Substitutions in a minibinder against a grass Agenet domain-containing protein

The target is an Agenet domain-containing protein from Poaceae.

Target sequence: MDLILPVKVGDAIETRSFDRGYRGAWFRGKLTDMCIRDGHLECQVEYIDYPDEKRRWNRLYKVPPKCRNQKAGQNREIMLRPPFPQWCWENDIPEHWPQMDVVAVVSSPWKVGDLIDWWYKDCFWTGKIIELLGEDKVKIICPEKPIGEGGCWAADTKDLRPALDWPLLKGWTAPLSQAF

Starting minibinder: SKIEGPYVMTFPIKLSGGKEAYLILTRIEDEEGNISVSVDLSYEEGVDYKELANKLEDLIPEIIEYMKEKGFEDEIEEALKQLRKIIEELRKAA

Modelled complex:
């Protein structure tokens, strides 16, 4: 029923945007401020990979793009989460792991249907593998607008991580949706 | 300084058709000791807005008791003001 939100000012975090051009991507950042303004929880983030981006106040809970045409417009989704957990292949489990609360182990190899985040243009785009193109390349799709920005892309496997969700009460989980 | 993350109170709401909603109450104390609260609602696509509004209203006594138990009595009035606005907007949209 209750918790301390596991992000505080000074922490590394990941954040997302529902603005056009950014939907379906996670950005690495540092939480630099947090307060409640006019009844809304807001935060400021310093983007690790976009150091020239100006800081501004953004609501922590925003109306998702798929809900913007609903009459009430009251539905909200969280716009930040803790840093992505350490992960490895099940065959590559290191003897000595860094001290972390959560570690993700992924079955090798990547396969069609896997949900992944793709490091591209300094952020992580969530997508699904639809074709294996060779040992080091896959074809992925990103969710269509307005959920994501769409597109079909050839990606190097070195740029992939497993996709994960972070629902507020459950922490890191496998993705809840196959909305590709 | 000694800053923790915000204190979050969640109230799950079970709706017809197996759908779910969550009322999210957030409490922050700033470095100056000022306390503020916000109320947010998260729900699945396709929920019945009238049912949700009614269940949110039915939840008010539980919210009051929970906040009193946690020592947050001073924040109850503002939290209920925000919640009642959400309820009213859901009913208008229903």
């Amino acid at each position: 029923m209750d918790l301390i939100l596991p992000v505080k000012v000074g922490d590394a975090i990941e954040t997302r945007s529902f603005d056009r051009g950014y939907r379906g991507a996670w950005f690495r950042g540092k939480l630099t401020d947090m307060c409640i303004r006019d009844g809304h929880l807001e935060c400021q983030v310093e983007y690790i990979d976009y150091p020239d981006e100006k800081r501004r106040w953004n609501r922590l809970y925003k109306v998702p793009p798929k809900c913007r045409n609903q009459k009430a417009g009251q539905n909200r989704e969280i716009m930040l989460r803790p840093p992505f957990p350490q992960w490895c292949w099940e065959n590559d489990i290191p003897e000595h792991w860094p001290q972390m609360d959560v570690v993700a182990v992924v079955s090798s190899p990547w396969k069609v249907g896997d949900l992944i985040d793709w490091w591209y243009k300094d952020c992580f785009w969530t997508g699904k593998i639809i074709e294996l193109l060779g040992e080091d390349k896959v074809k992925i799709i990103c969710p269509e607008k307005p959920i994501g920005e769409g597109g079909c892309w050839a990606a190097d496997t070195k740029d992939l991580r497993p996709a994960l969700d972070w629902p507020l009460l459950k922490g890191w989980t496998a993705p809840l949706s196959q909305a590709f | 300084s000694k800053i923790e993350g915000p204190y979050v109170m969640t109230f799950p709401i079970k709706l017809s058709g197996g759908k779910e909603a969550y009322l999210i109450l957030t409490r922050i104390e700033d470095e100056e000791g000022n306390i503020s609260v916000s109320v947010d609602l998260s729900y699945e696509e396709g929920v019945d807005y009238k049912e949700l509004a009614n269940k949110l209203e039915d939840l008010i006594p539980e919210i009051i008791e929970y906040m009193k138990e946690k020592g947050f009595e001073d924040e109850i009035e503002e939290a209920l003001k925000q919640l009642r606005k959400i309820i009213e907007e859901l009913r208008k949209a229903a």

All structures and binding changes described here are the predictions of a computational model, not experimental observations.

1. Changing valine 8 to isoleucine in the binder's first strand makes predicted binding much weaker than in the starting design. The residue keeps its backbone hydrogen bond and packing with target Leu3, and now also reaches Leu5 and Leu168. Added hydrophobic contact usually sounds attractive, but the extra methylene may crowd a spot that valine already fills.

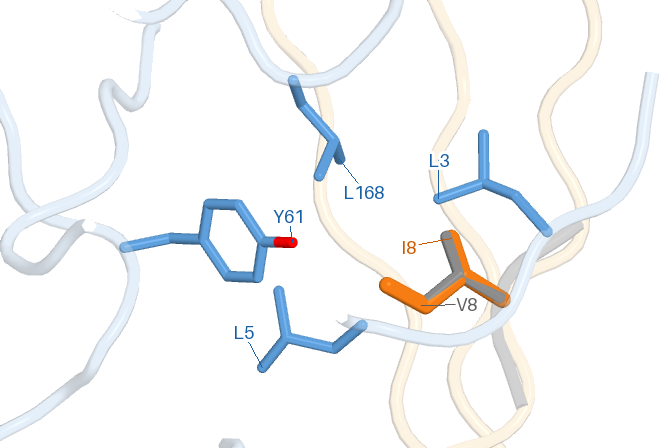
Valine 8 to isoleucine near target Leu3, Leu5, Tyr61 and Leu168, with the old side chain gray, the new one orange and target residues blue. The close-ups each come from a single predicted structure, whose polar contacts are dashed; the discussion ignores those that don't recur across predictions.

2. With threonine 10 to aspartate, further along that strand, the predicted effect is strongly negative. Backbone pairing with target Met1 and contact with Leu169 survive, while the side-chain hydrogen bond to the Met1 backbone disappears. A likely cost is placing a carboxylate, which needs water or polar partners, against a leucine.

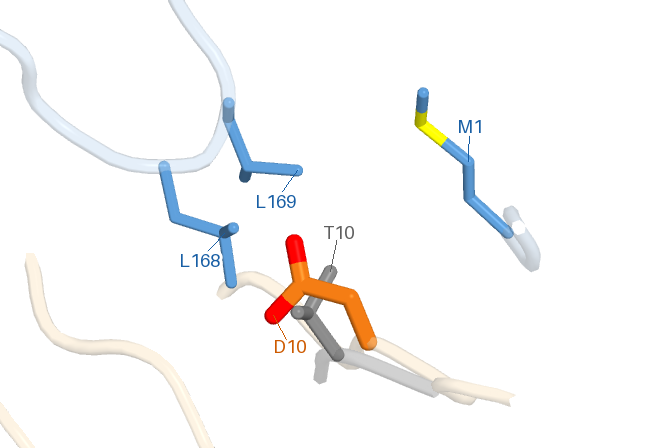
Threonine 10 to aspartate, with target Met1, Leu168 and Leu169.

3. This design combines valine 8 to tyrosine with tyrosine 22 to phenylalanine in the second strand, and it underperforms badly in silico. Phe22 lies against target Leu169 just as tyrosine does. Tyr8, however, leaves target Leu3 for Leu5 and Met34, and both it and binder Pro6 lose their backbone hydrogen bonds to the target. The large ring probably disrupts the strand pairing, though the substitutions are not tested separately.

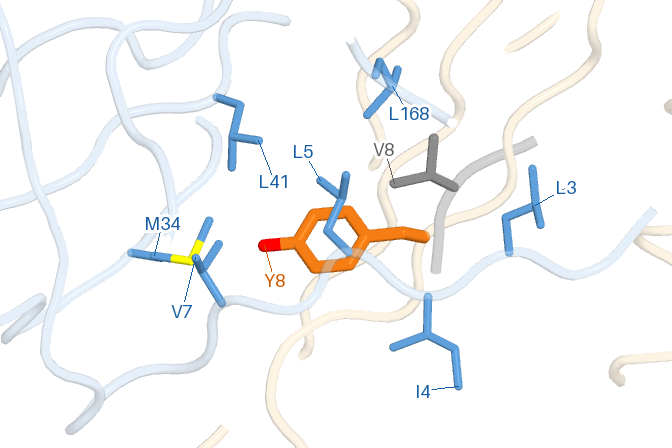
Valine 8 to tyrosine among target residues including Leu3, Leu5, Met34 and Leu168.

4. Threonine 10 to glutamate comes out far behind in the prediction. Like aspartate, it retains the backbone bond to target Met1 and touches Leu169, but lacks threonine's side-chain bond. Binder Tyr22 and Ile24 also lose contact with target Leu169 and Leu168, respectively. A longer acid seems no better suited to this nonpolar patch.

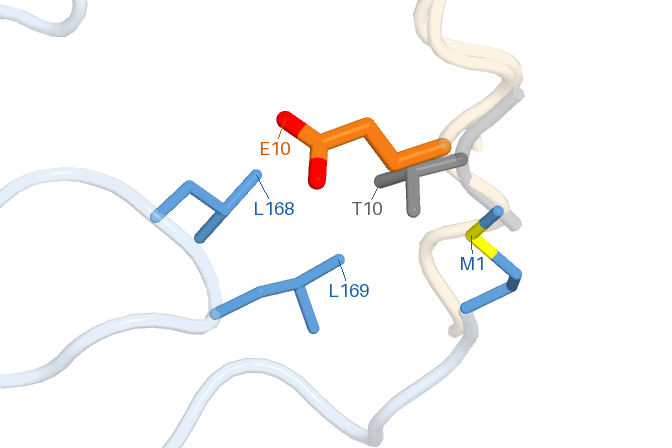
Threonine 10 to glutamate beside target Met1, Leu168 and Leu169.

5. Predicted binding is essentially unchanged by valine 8 to threonine. The backbone bond to target Leu3 holds, while packing shifts from Leu3 to Ile4 and Leu5. Elsewhere, binder Pro6 lets go of target Leu5, and binder Glu20 gains a salt bridge with target Lys170. Threonine is about the size of valine, which suggests that size matters more here than strict hydrophobicity. The starting design remains the running best.

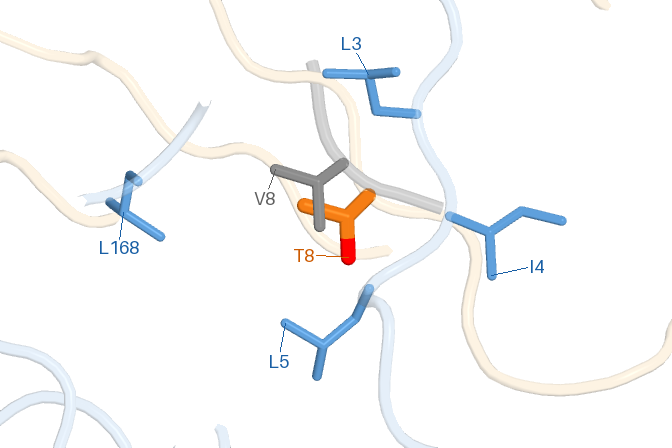
Valine 8 to threonine, with target Leu3, Ile4, Leu5 and Leu168.

6. The design with threonine 10 to valine outperforms the running best in silico and replaces it. Valine keeps the backbone bond to target Met1 and the packing against Leu169. It gives up the same side-chain hydrogen bond as the two acids, so that loss alone cannot explain their results. Exchanging a hydroxyl for a methyl probably suits the leucine surface while preserving a branched shape that favors strands. Val10 is carried forward.

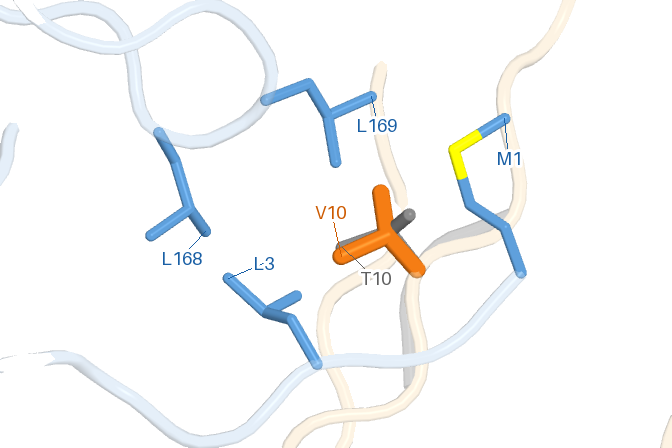
Threonine 10 to valine near target Met1, Leu3, Leu168 and Leu169.

7. Proline 12 to alanine in the first strand, together with isoleucine 28 to alanine in the second, has a large negative predicted effect. Position 12 has no stable target contact either way. Ile28 covers target Met34, Cys35 and Ile36, whereas alanine reaches only Ile36. Lost hydrophobic burial is a plausible cause, but removing the proline could also affect the binder's own shape.

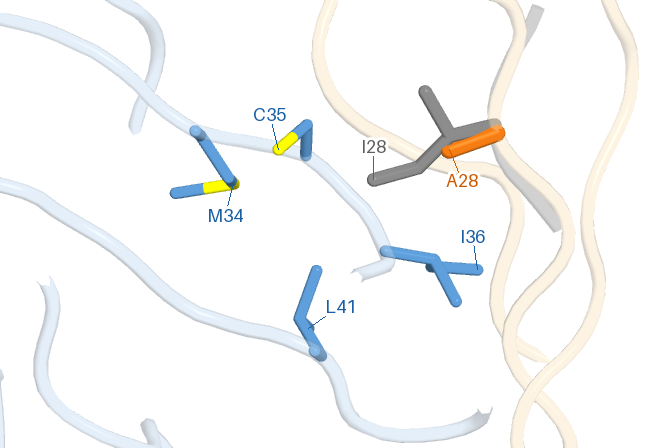
Isoleucine 28 to alanine, with target Met34, Cys35, Ile36 and Leu41.

8. Lysine 50 to glutamate, in the first helix, leaves the design about level with the running best in the prediction. Neither side chain makes a lasting contact with the target, which is probably why reversing the charge matters so little. The substitution is not kept.

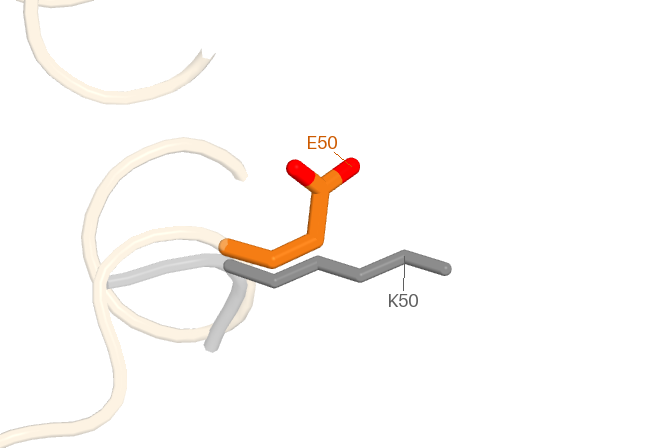
Lysine 50 to glutamate, with no target residue close enough to be drawn.

9. For glutamate 45 to aspartate, in the loop after the third strand, the predicted effect is neutral. Glutamate has no consistent partner, while aspartate touches target Lys66 and forms a salt bridge with it. Such a pair may gain little overall, since both charges must give up some contact with water. The running best keeps Glu45.

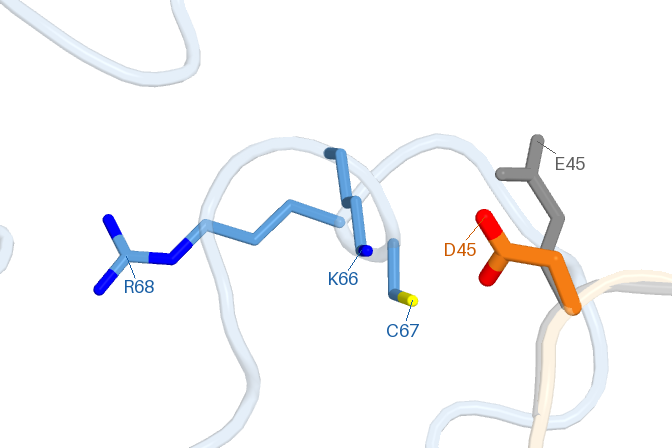
Glutamate 45 to aspartate near target Lys66, Cys67 and Arg68.

10. Pairing leucine 41 to tyrosine in the third strand with tyrosine 66 to tryptophan in the first helix gives much weaker predicted binding. Tyr41 lies against target Gln74 and Arg76 and bonds to the Gln74 backbone, but leucine's backbone pairing with Arg76 is gone. Binder Glu89 and Leu90 also stop packing against Gln74. Trp66 touches target Met1 and Asp2 without tyrosine's hydrogen bond to Asp2. Either larger ring could be responsible.

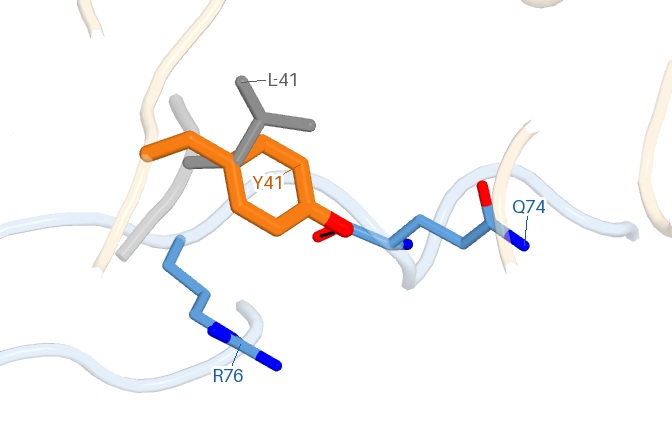
Leucine 41 to tyrosine, with target Gln74 and Arg76.

11. With glutamate 4 to alanine in the N-terminal loop and serine 36 to isoleucine in the third strand, the design falls far behind in the prediction. Position 4 only grazes the target before and after. The new isoleucine meets target Ile36, as serine does, but binder Ile28 loses target Cys35, and binder Ser38 loses target Ile36 and His40. The added bulk may hold these neighbors off the surface, although a contribution from Ala4 cannot be excluded.

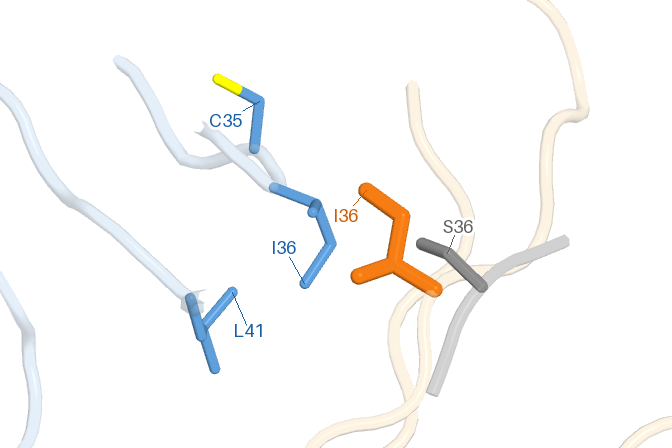
Serine 36 to isoleucine beside target Cys35, Ile36 and Leu41.

12. Proline 6 to leucine, just before the first strand, underperforms in silico. Proline packs against target Leu5 and Met34 and makes a backbone hydrogen bond with Leu5. Leucine retains only Met34, and neighboring binder Tyr7 loses target Ile4. The proline ring may hold the backbone in a shape that suits the start of the strand pairing.

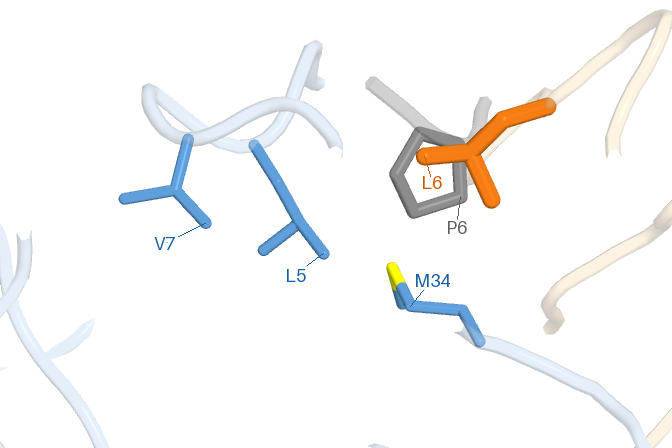
Proline 6 to leucine, with target Leu5, Val7 and Met34.

13. The predicted effect is sharply negative for tyrosine 7 to lysine in the first strand plus threonine 26 to alanine in the second. Ala26 still touches target Leu41. Tyr7 hydrogen-bonds to target Asp2 and lies against Asp2 and Ile4, whereas lysine finds no steady partner despite its complementary charge. The backbone bonds from binder Pro6 and Val8 to the target vanish too. This points toward the lost aromatic ring, without isolating it.

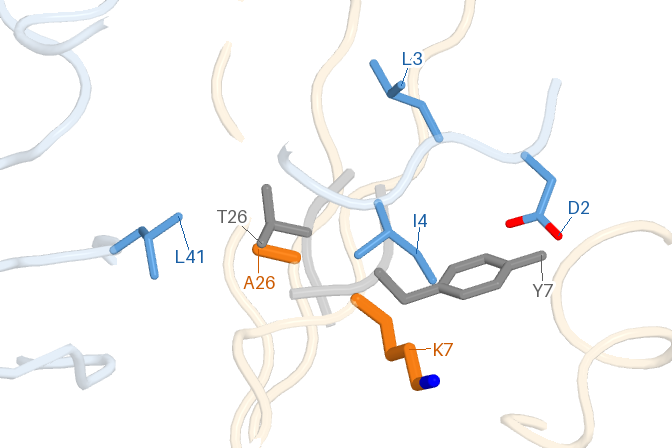
Tyrosine 7 to lysine and threonine 26 to alanine, with target Asp2, Leu3, Ile4 and Leu41.

14. Predicted binding is far weaker with glycine 5 to isoleucine in the N-terminal loop. Glycine only brushes target Ile4, Leu5, Val7 and Lys8, and isoleucine makes no stable contact. The losses appear next door, where binder Pro6 releases target Leu5 and binder Tyr7 releases target Ile4. Glycine may permit a close approach or backbone bend that a branched residue cannot.

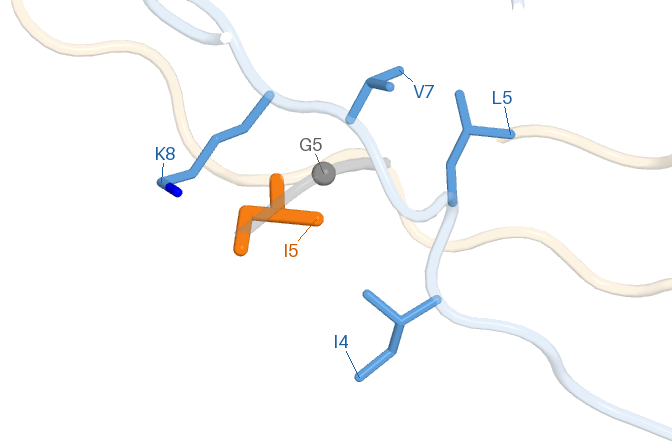
Glycine 5 to isoleucine near target Ile4, Leu5, Val7 and Lys8.

15. Tyrosine 66 to histidine in the first helix, with glutamine 82 to methionine in the second, comes out ahead in the prediction. His66 preserves the hydrogen bond to target Asp2 and also packs against it. Met82 settles against target Gly39, which glutamine hardly reaches. A compact polar ring plausibly suits the aspartate, and a flexible nonpolar chain can cover the backbone at a glycine, but their contributions cannot be separated. Both join Val10 in the running best.

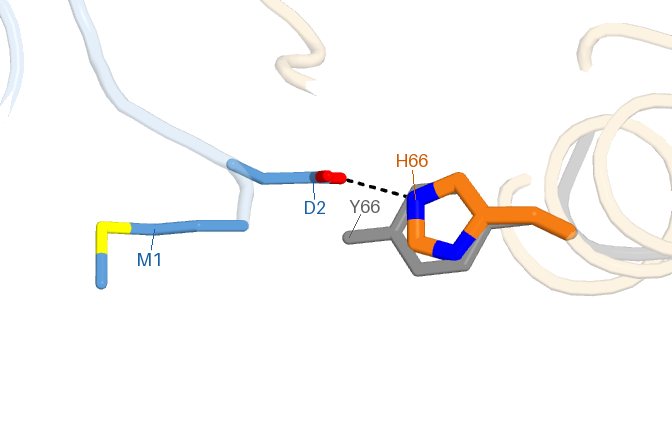
Tyrosine 66 to histidine, with target Met1 and Asp2.

16. Combining tyrosine 43 to glutamine in the third strand with alanine 93 to leucine in the second helix weakens predicted binding. Gln43 stays with target Asn75 but loses tyrosine's packing on Gln74 and its bond to the Asn75 backbone. Binder Ser42 also loses its bond to the target Arg76 backbone. Leu93 keeps target Lys71 and trades Ala72 for Gly73. Either substitution may spoil the fit to this target loop.

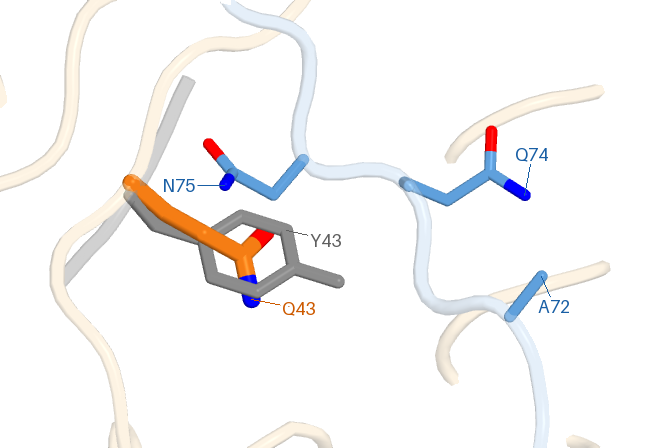
Tyrosine 43 to glutamine beside target Ala72, Gln74 and Asn75.

17. With proline 6 to glutamine, the design underperforms the running best in silico. Glutamine touches target Leu5 and Lys8 and bonds to the Val7 backbone, but loses Met34 and the backbone bond with Leu5. Binder Tyr7 again loses target Ile4. Both replacements are consistent with proline's shape being useful. The Leu5 bond is probably not the whole explanation, since design 5 loses it without a net predicted cost.

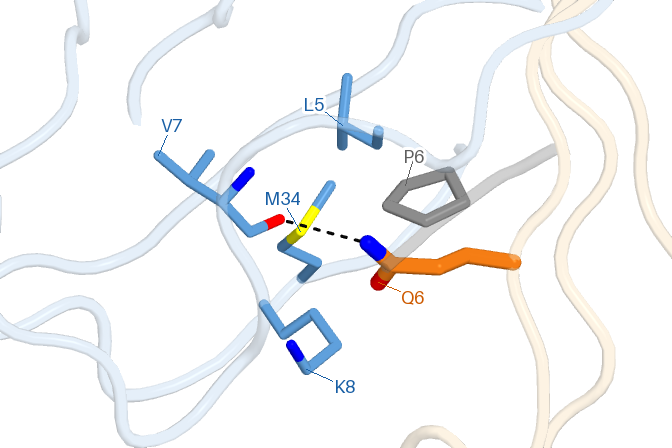
Proline 6 to glutamine, with target Leu5, Val7, Lys8 and Met34.

The best overall is design 15, which carries threonine 10 to valine, tyrosine 66 to histidine and glutamine 82 to methionine. Its predicted binding is much stronger than that of the starting design, and its interface is modelled with confidence.

Final minibinder: SKIEGPYVMVFPIKLSGGKEAYLILTRIEDEEGNISVSVDLSYEEGVDYKELANKLEDLIPEIIEHMKEKGFEDEIEEALKMLRKIIEELRKAA

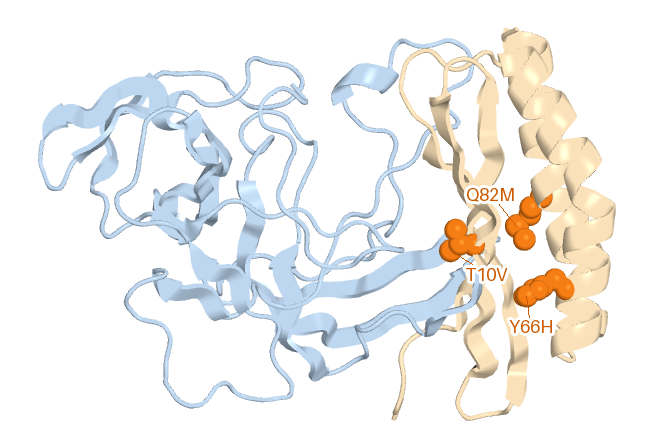
The final complex, with the target pale blue, the binder pale orange and side chains that differ from the start shown as orange spheres.

The predictions favor a binder strand that pairs with the target's N-terminal segment, from Met1 to Leu5. On the binder, that means Gly5 and Pro6 leading in, an aromatic residue at 7, a side chain of valine's size at 8, and a small nonpolar one at 10 facing target Leu169. Target Asp2 appears to suit hydrogen-bond donors and positive charge, supplied by binder Tyr7, His66 and Lys70.

Elsewhere, the favored design has binder Tyr22 and Ile24 against target Leu169 and Leu168, Ile28 and a small Ser36 against target Ile36, and Met82 over target Gly39. Binder Leu41, Ser42 and Tyr43 hold the target's Gln74 to Arg76 loop, with the second helix packed alongside. Support for positions 7, 28, 36, 41, 43, 66 and 82 comes from paired substitutions, so those preferences are less certain.

The predictions argue against acids at 10, larger side chains at 5 or 8, and replacing Pro6, and more tentatively against added bulk at 36, 41 or 66. They favor side chains that fit the available space and preserve the backbone pairing, and an extra contact or salt bridge does not by itself make predicted binding stronger.